An arginine stands out from a site on the target FlgB that is otherwise rich in greasy side chains, most of them carried on helices. FlgB is a rod protein of the bacterial flagellar basal body.

Target sequence: METNLPGLSGLTQLLDTSALRHRVIAQNVANVNTPGYRRQTVAFESDLARALASPTSDAPVRSRVVTSDGPERADGNTVDIDREMNDMNKNALLYQAATQIMASRIASLRAAIAGR

Starting binder, a 75-residue minibinder: SNDEAIIALILLLKQMPIKNDPDSEKEKKKLIKAIEEKDYVKAQKLYKKLMKYAPNFDPKTLKVLEKLFELAVSS

Predicted starting complex, target first:
Amino acid sequence: METNLPGLSGLTQLLDTSALRHRVIAQNVANVNTPGYRRQTVAFESDLARALASPTSDAPVRSRVVTSDGPERADGNTVDIDREMNDMNKNALLYQAATQIMASRIASLRAAIAGR
Amino acid sequence: SNDEAIIALILLLKQMPIKNDPDSEKEKKKLIKAIEEKDYVKAQKLYKKLMKYAPNFDPKTLKVLEKLFELAVSS
């Protein structure tokens, strides 16, 4: 995880977290019929106040893959396809939001360079 | 998670001028503060008030803002 520009750390981490979550959801779905497979999720932890306090703040935003505790089937598998689809839809919205914020920042930068 | 949506929502609000006037920007700052404080009843009231300014910005961005607000604040 790296910062690209001062004040962009939170945005970059939202994009990275969303991309990671997409891969983890795909892995869970691919293993829906794998006996004993334990569902994985992405844990997101942030100090919201620090992340938003100033343009130069590089607040800790952490994401990591963790095993989810949840109901298991007879074969020990904890994947629930409906839950994975719901998480995929929420993640798609968050990714779309992050890319829209990035596009807005690029547009602002282009306008400043052109002097308009 | 709700925290991700809250961060994304605040970043989006900070990046977009609502109407290019000081009054709408003042109301936007109040909305951001209410979201940061997790005062969602106040945030909902301020959001409705801000949207009555008929913001002059991109429809695609407006749609994303609406969906983010639902995710972050309305549970």

That arginine is the target's R21. The binder faces the site with helices 1 and 4. Each mutant carries one edit to the template, the best design so far, and is compared with it. All structures and binding outcomes here are computed predictions, not measurements.

## Mutant 1: E4→M

The binder's E4, in helix 1, forms a salt bridge with the target's R21 and rests against its L14, F44 and L94. Modeling suggests that, upon E4→M, the binder loses affinity. Methionine keeps those greasy neighbors and also lies against the target's T17, S18 and R21, but it has no charge to pair. The binder's K14, K67 and L71 lose contacts too, so the new packing apparently fails to cover the cost.

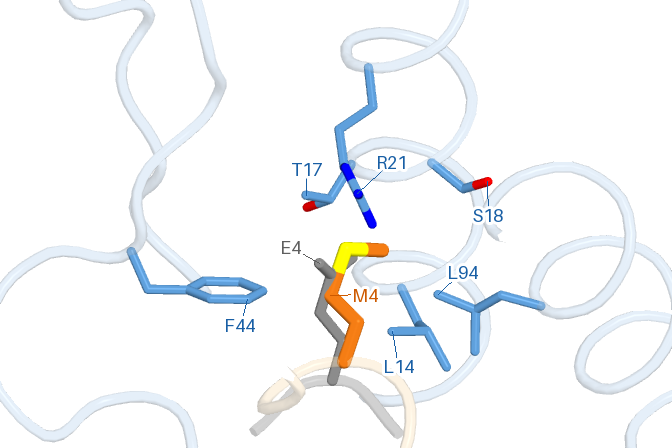
E4→M, with the old side chain in gray, the new one in orange, and target residues including L14, R21, F44 and L94 in blue. Dashes in these pictures mark polar contacts in a single prediction; a bond that most other predictions lack is treated as absent in the text.

## Mutant 2: L12→S

Further along helix 1, the binder's L12 leans on the target's I101. Introduced into this binder, L12→S is a predicted setback. Serine still reaches I101, but a small polar side chain probably covers an isoleucine less well than leucine does.

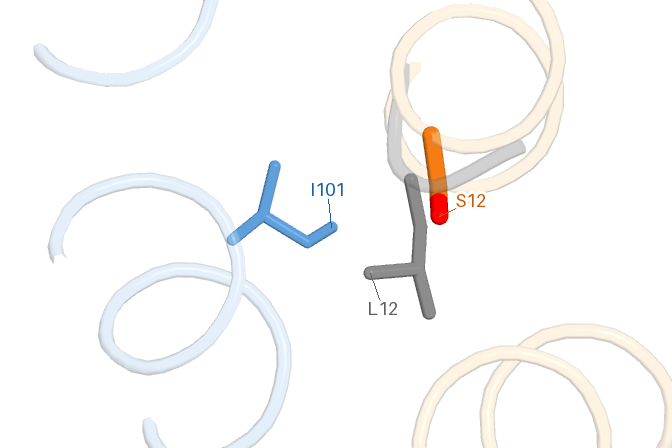
L12→S beside the target's I101.

## Mutant 3: E4→S

This edit replaces the glutamate that pairs with the target's R21 and touches its L14, F44 and L94. With E4→S installed, the design is expected to be an inferior binder. The model cannot place it on the target reliably, so there are no new contacts to read. Giving up both charge and side-chain bulk is a plausible cause.

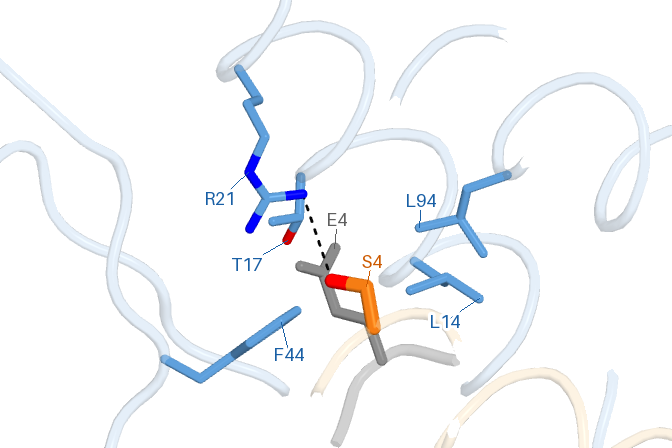
E4→S with the target's L14, T17, R21, F44 and L94.

## Mutant 4: K60→G

The binder's K60, in helix 4, only grazes the target's Q100. Following K60→G, the modeled complex shows essentially unchanged binding. Glycine makes no lasting contact, which suggests that the lysine contributes little. The template keeps K60.

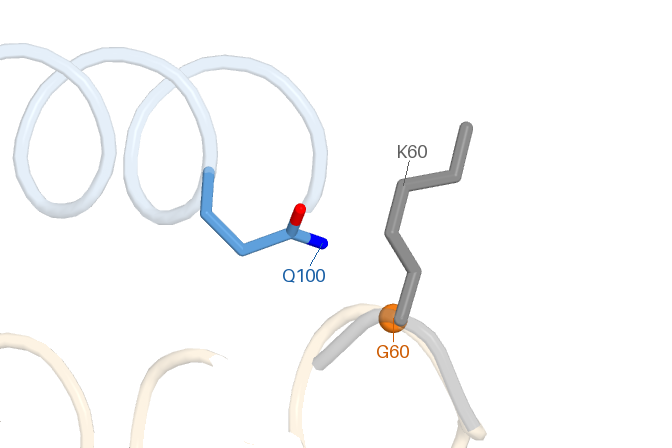
K60→G near the target's Q100.

## Mutant 5: E4→A

Here a methyl group replaces the side chain that meets the target's R21, L14, F44 and L94. The predicted verdict on E4→A is a large setback. Again no trustworthy pose emerges. Alanine can neither pair with arginine nor fill much space, although that does not explain why it fares worse than serine.

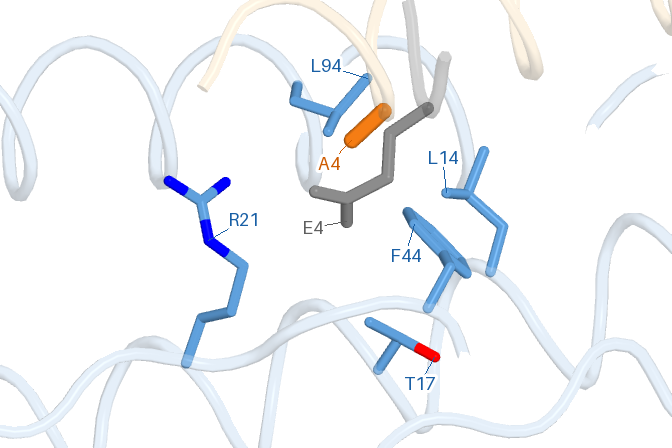
E4→A with the target's L14, T17, R21, F44 and L94.

## Mutant 6: K14→F

The binder's K14, in helix 1, hydrogen-bonds to the backbone of the target's L52. According to the prediction, the K14→F variant binds worse than the template. The ring settles against the target's A53 and the binder shifts. Helix 1 picks up contacts with the target's F44 and L14, but the binder's E4 leaves the target's L94, and its L71 leaves both L93 and L94. That displacement may matter more than the hydrogen bond itself.

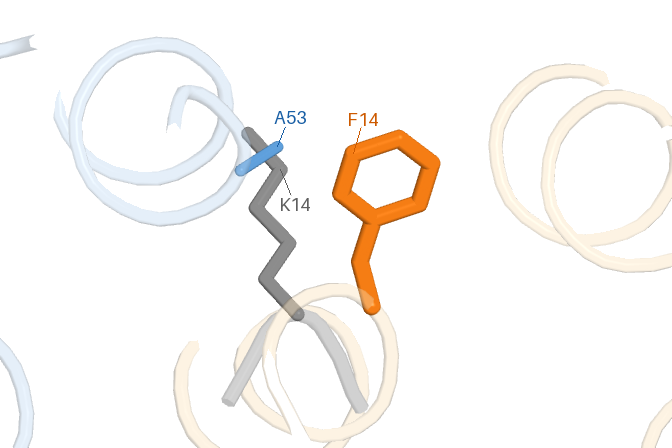
K14→F near the target's A53, with the old binder laid onto the new pose.

## Mutant 7: T61→R

In helix 4, the binder's T61 hydrogen-bonds to the target's Q100. Modeling suggests that, upon T61→R, the binder gains affinity. The arginine merely brushes the target's Q100 and S104, so its own contacts do not explain the gain. Elsewhere, the binder's I7 meets the target's G10 and its L68 meets L93, while its K14 loses the backbone hydrogen bond. R61 joins the template.

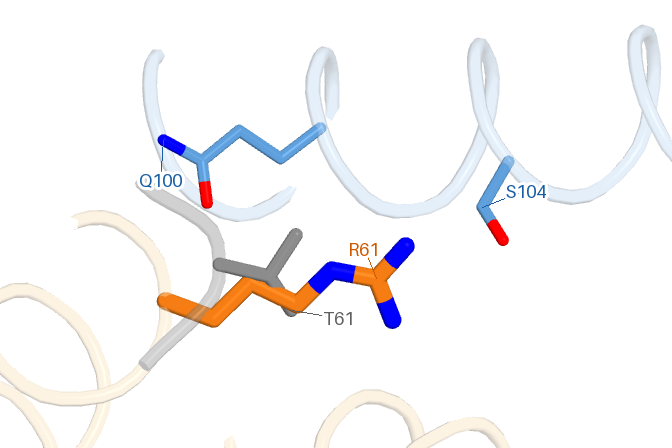
T61→R with the target's Q100 and S104.

## Mutant 8: A8→L

The binder's A8, in helix 1, scarcely reaches the target's L14, A97 and I101. Introduced into this binder, A8→L is a predicted improvement. Leucine nestles against the target's L14, L94, A97 and A98, while the binder's E4 and I7 give up L14, and I7 also leaves G10. The small target alanines likely leave a greasy hollow that leucine can fill. L8 is carried forward with R61.

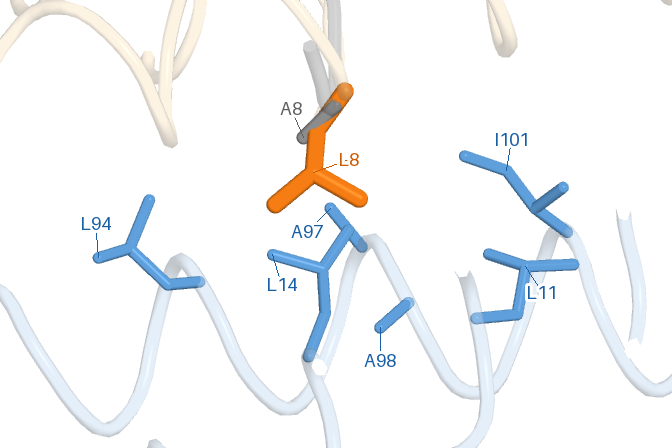
A8→L among the target's L11, L14, L94, A97, A98 and I101.

## Mutant 9: E4→Y

In this template, E4 pairs with the target's R21 and lies against its F44 and L94. With E4→Y installed, the design is expected to be a far inferior binder. Tyrosine makes extensive contact, hydrogen-bonding to the target's S18 and the backbone of its L14. Yet the salt bridge is gone, the binder's L8 leaves the target's A97, and its V64 leaves Q96 and Q100. The ring may be fitting at the expense of the wider interface.

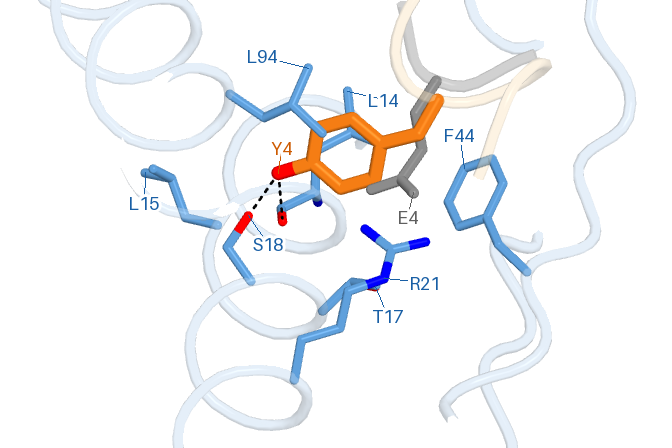
E4→Y with the target's L14, T17, S18, R21, F44 and L94.

## Mutant 10: E4→I

A branched hydrocarbon now replaces the glutamate beside the target's R21, F44 and L94. Following E4→I, the modeled complex shows about the same binding. Isoleucine finds a different set of partners, the target's L14, L48 and L52, and other helix 1 contacts rearrange. The salt bridge thus seems dispensable when suitable packing makes up for it. With no clear gain, the template keeps E4.

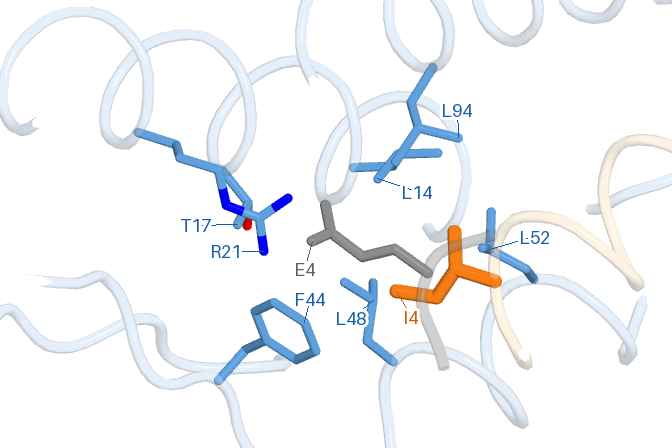
E4→I with the target's L14, R21, F44, L48, L52 and L94.

## Mutant 11: E4→R

This edit reverses the charge that faces the target's R21, next to its F44 and L94. The predicted verdict on E4→R is a large setback. The new arginine keeps both greasy contacts but sits close to R21. Attraction has probably turned into repulsion, with no new packing to offset it.

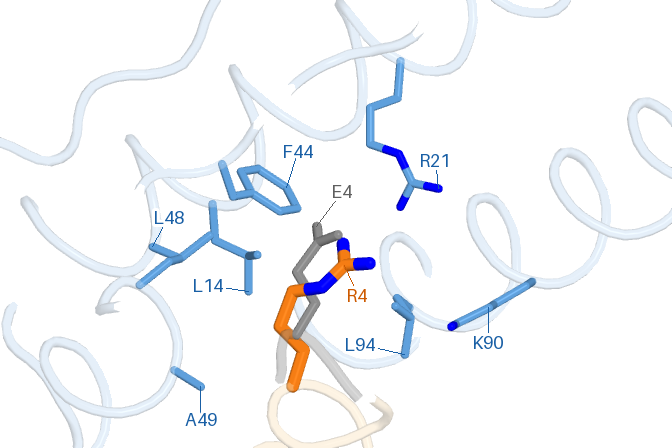
E4→R with the target's R21, F44 and L94.

## Mutant 12: I7→Y

The binder's I7, in helix 1, rests on the target's L48 and A51. According to the prediction, the I7→Y variant binds worse than the template. Tyrosine contacts the target's L14 and L52 instead. Despite some gains elsewhere, the binder's I6, L8 and I10 lose their hold on the target's L48, A97 and L52, respectively. The ring is likely too bulky to sit here without disturbing its neighbors.

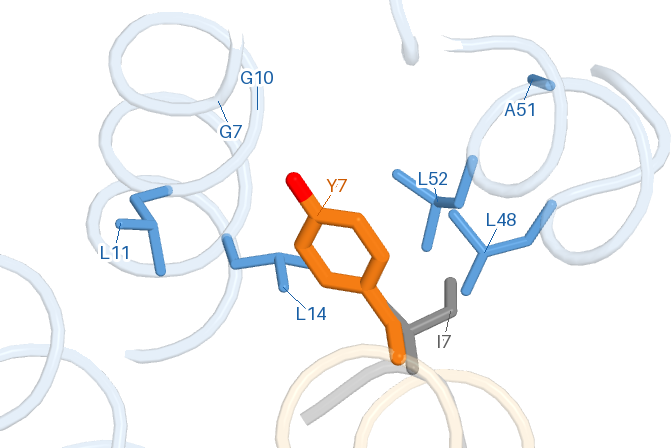
I7→Y with the target's L14, L48, A51 and L52.

## Mutant 13: L68→S

In helix 4, the binder's L68 makes only light contact with the target's L93, L94 and A97. Modeling suggests that, upon L68→S, the binder loses much of its affinity. Serine still skims L93 and A97, but the pose moves and contacts are reshuffled along both helices. The leucine may help hold the binder's helices in position, which would make it more important than its light contacts imply.

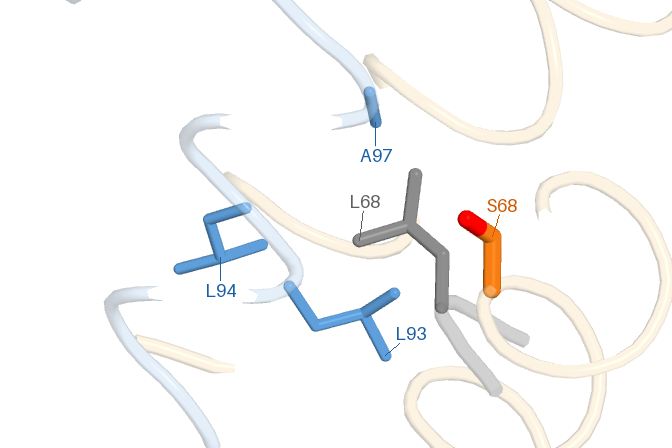
L68→S facing the target's L93, L94 and A97.

## Mutant 14: L8→W

The binder's L8 sits among the target's L14, L94, A97 and A98. Introduced into this binder, L8→W is predicted to be a severe setback. The model finds no dependable placement for the binder. Taken with the alanine and leucine results, this suggests a hollow of limited size, underfilled by a methyl group and overfilled by tryptophan.

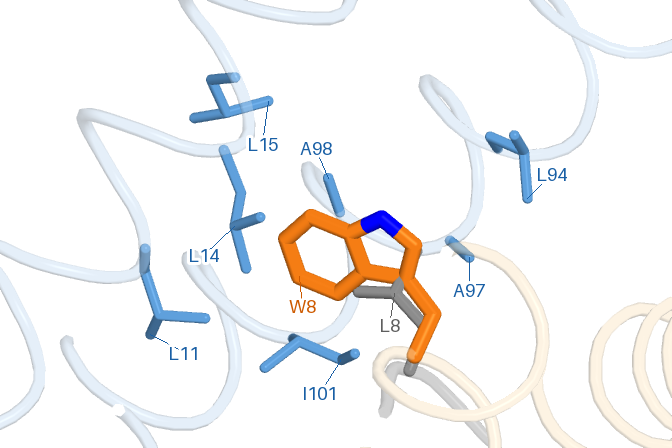
L8→W with the target's L14, L94, A97, A98 and I101.

## Mutant 15: V64→T

The binder's V64, in helix 4, lies against the target's Q96, A97 and Q100. With V64→T installed, the design is expected to be a superior binder. Threonine keeps the packing on A97 and Q100 and hydrogen-bonds to both glutamines, though the binder's R61 loses a hydrogen bond to the target's S104. Swapping a methyl for a hydroxyl preserves valine's shape and likely suits this partly polar patch. T64 enters the template.

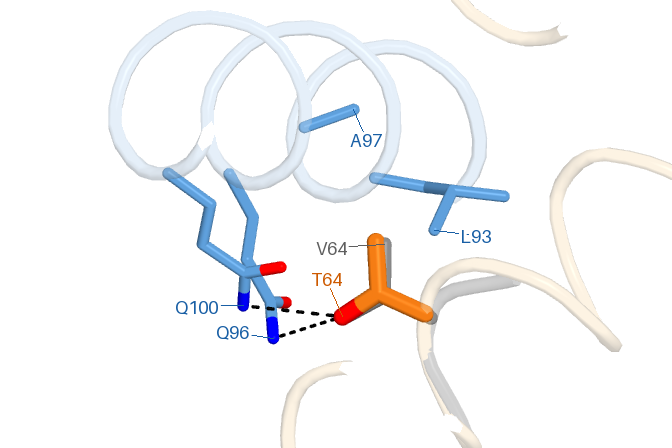
V64→T with the target's L93, Q96, A97 and Q100.

## Mutant 16: R61→L

The binder's R61 just brushes the target's Q100 and S104. Following R61→L, the modeled complex shows impaired binding. Leucine packs against Q100, but the pose shifts. The binder's T64 loses its hydrogen bond to the target's Q96, its L8 leaves A97, and its Q15 trades I101 for a hydrogen bond to R105. Since arginine also beats threonine, closer contact with Q100 does not appear to be what this position needs.

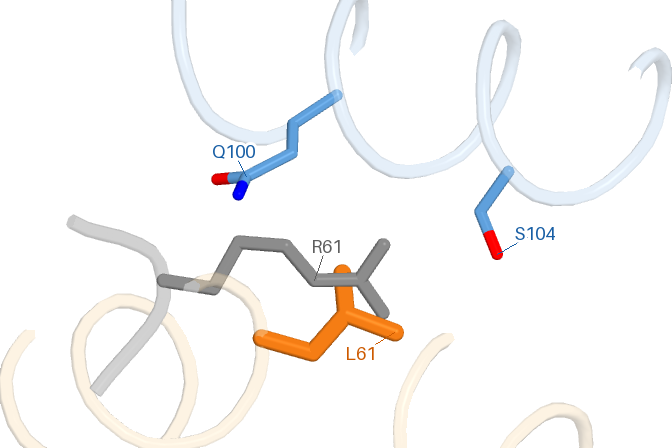
R61→L beside the target's Q100 and S104.

## Mutant 17: E4→W

The largest side chain takes the place of E4, partner of the target's R21, F44 and L94. The predicted verdict on E4→W is a large setback. Tryptophan touches all of them as well as the target's L14, and the binder's R61 regains its hydrogen bond to S104. As with tyrosine, covering this patch with a ring seems a poor substitute for the salt bridge, though the contacts do not account for the size of the loss.

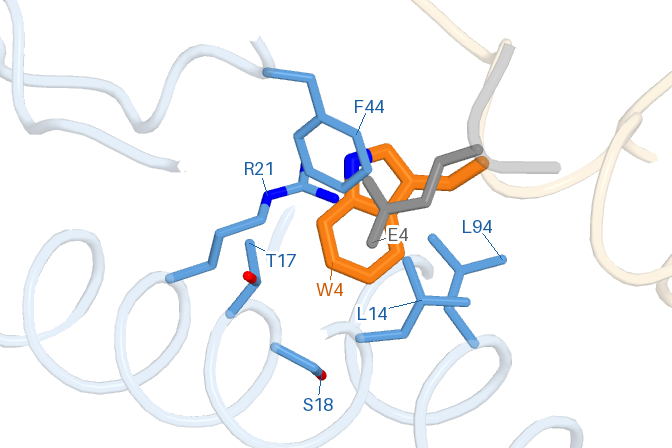
E4→W with the target's L14, R21, F44 and L94.

## Mutant 18: D21→N

The binder's D21 lies in a loop and has no stable contact with the target. According to the prediction, the D21→N variant binds much as the template does. Asparagine also stays clear of the target, and the binder's L68 slips off the target's L93 at no evident cost. Charge this far from the interface probably matters little, and D21 stays.

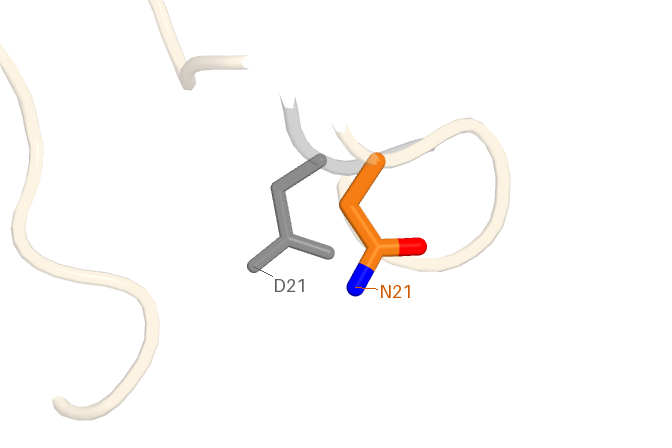
D21→N, with no target residue close enough to be drawn.

## The resulting design

The best design overall is mutant 15, which combines A8→L, T61→R and V64→T. It is predicted to bind far better than the starting binder, and its modeled interface is confident.

Final sequence: SNDEAIILLILLLKQMPIKNDPDSEKEKKKLIKAIEEKDYVKAQKLYKKLMKYAPNFDPKRLKTLEKLFELAVSS

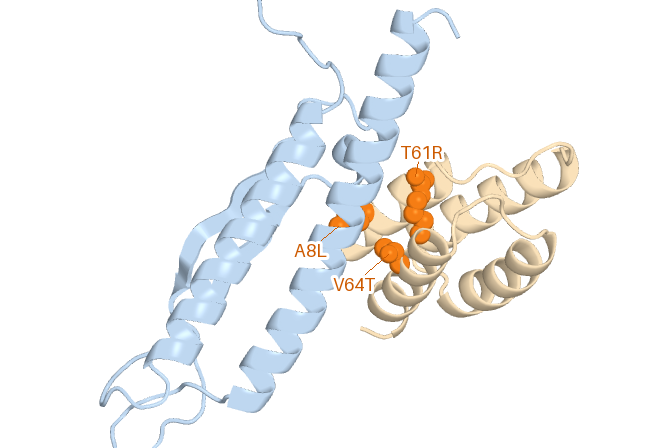
The final complex, with the target in pale blue, the binder in pale orange, and the side chains changed by A8→L, T61→R and V64→T as orange spheres.

## What FlgB wants from a binder

The predictions favor medium-sized aliphatic side chains across the greasy center of the site. On binder helix 1, I7 meets the target's F44 and L48, L8 fills the space by L94, A97, A98 and I101, and L12 covers I101. On helix 4, L68 faces the target's L93 and A97. The binder's I10, L11, Q15, K67 and L71 add contacts, but no edit tests them.

Around that center, the predictions favor matched polar groups: glutamate at binder position 4 opposite the target's R21, and threonine at 64 for its Q96 and Q100. Isoleucine is the only replacement tried at 4 that holds level, apparently by packing elsewhere. Arginine is preferred at 61 for reasons the contacts leave open, while the edits at 21 and 60 make little difference.

The predictions argue against a positive charge, a very small residue or methionine at binder position 4, against serine at 12 or 68, and against leucine at 61. Every aromatic ring tried, at 4, 7, 8 or 14, weakens predicted binding. Added contact seems to pay only when the side chain fits its space and suits the chemistry around it.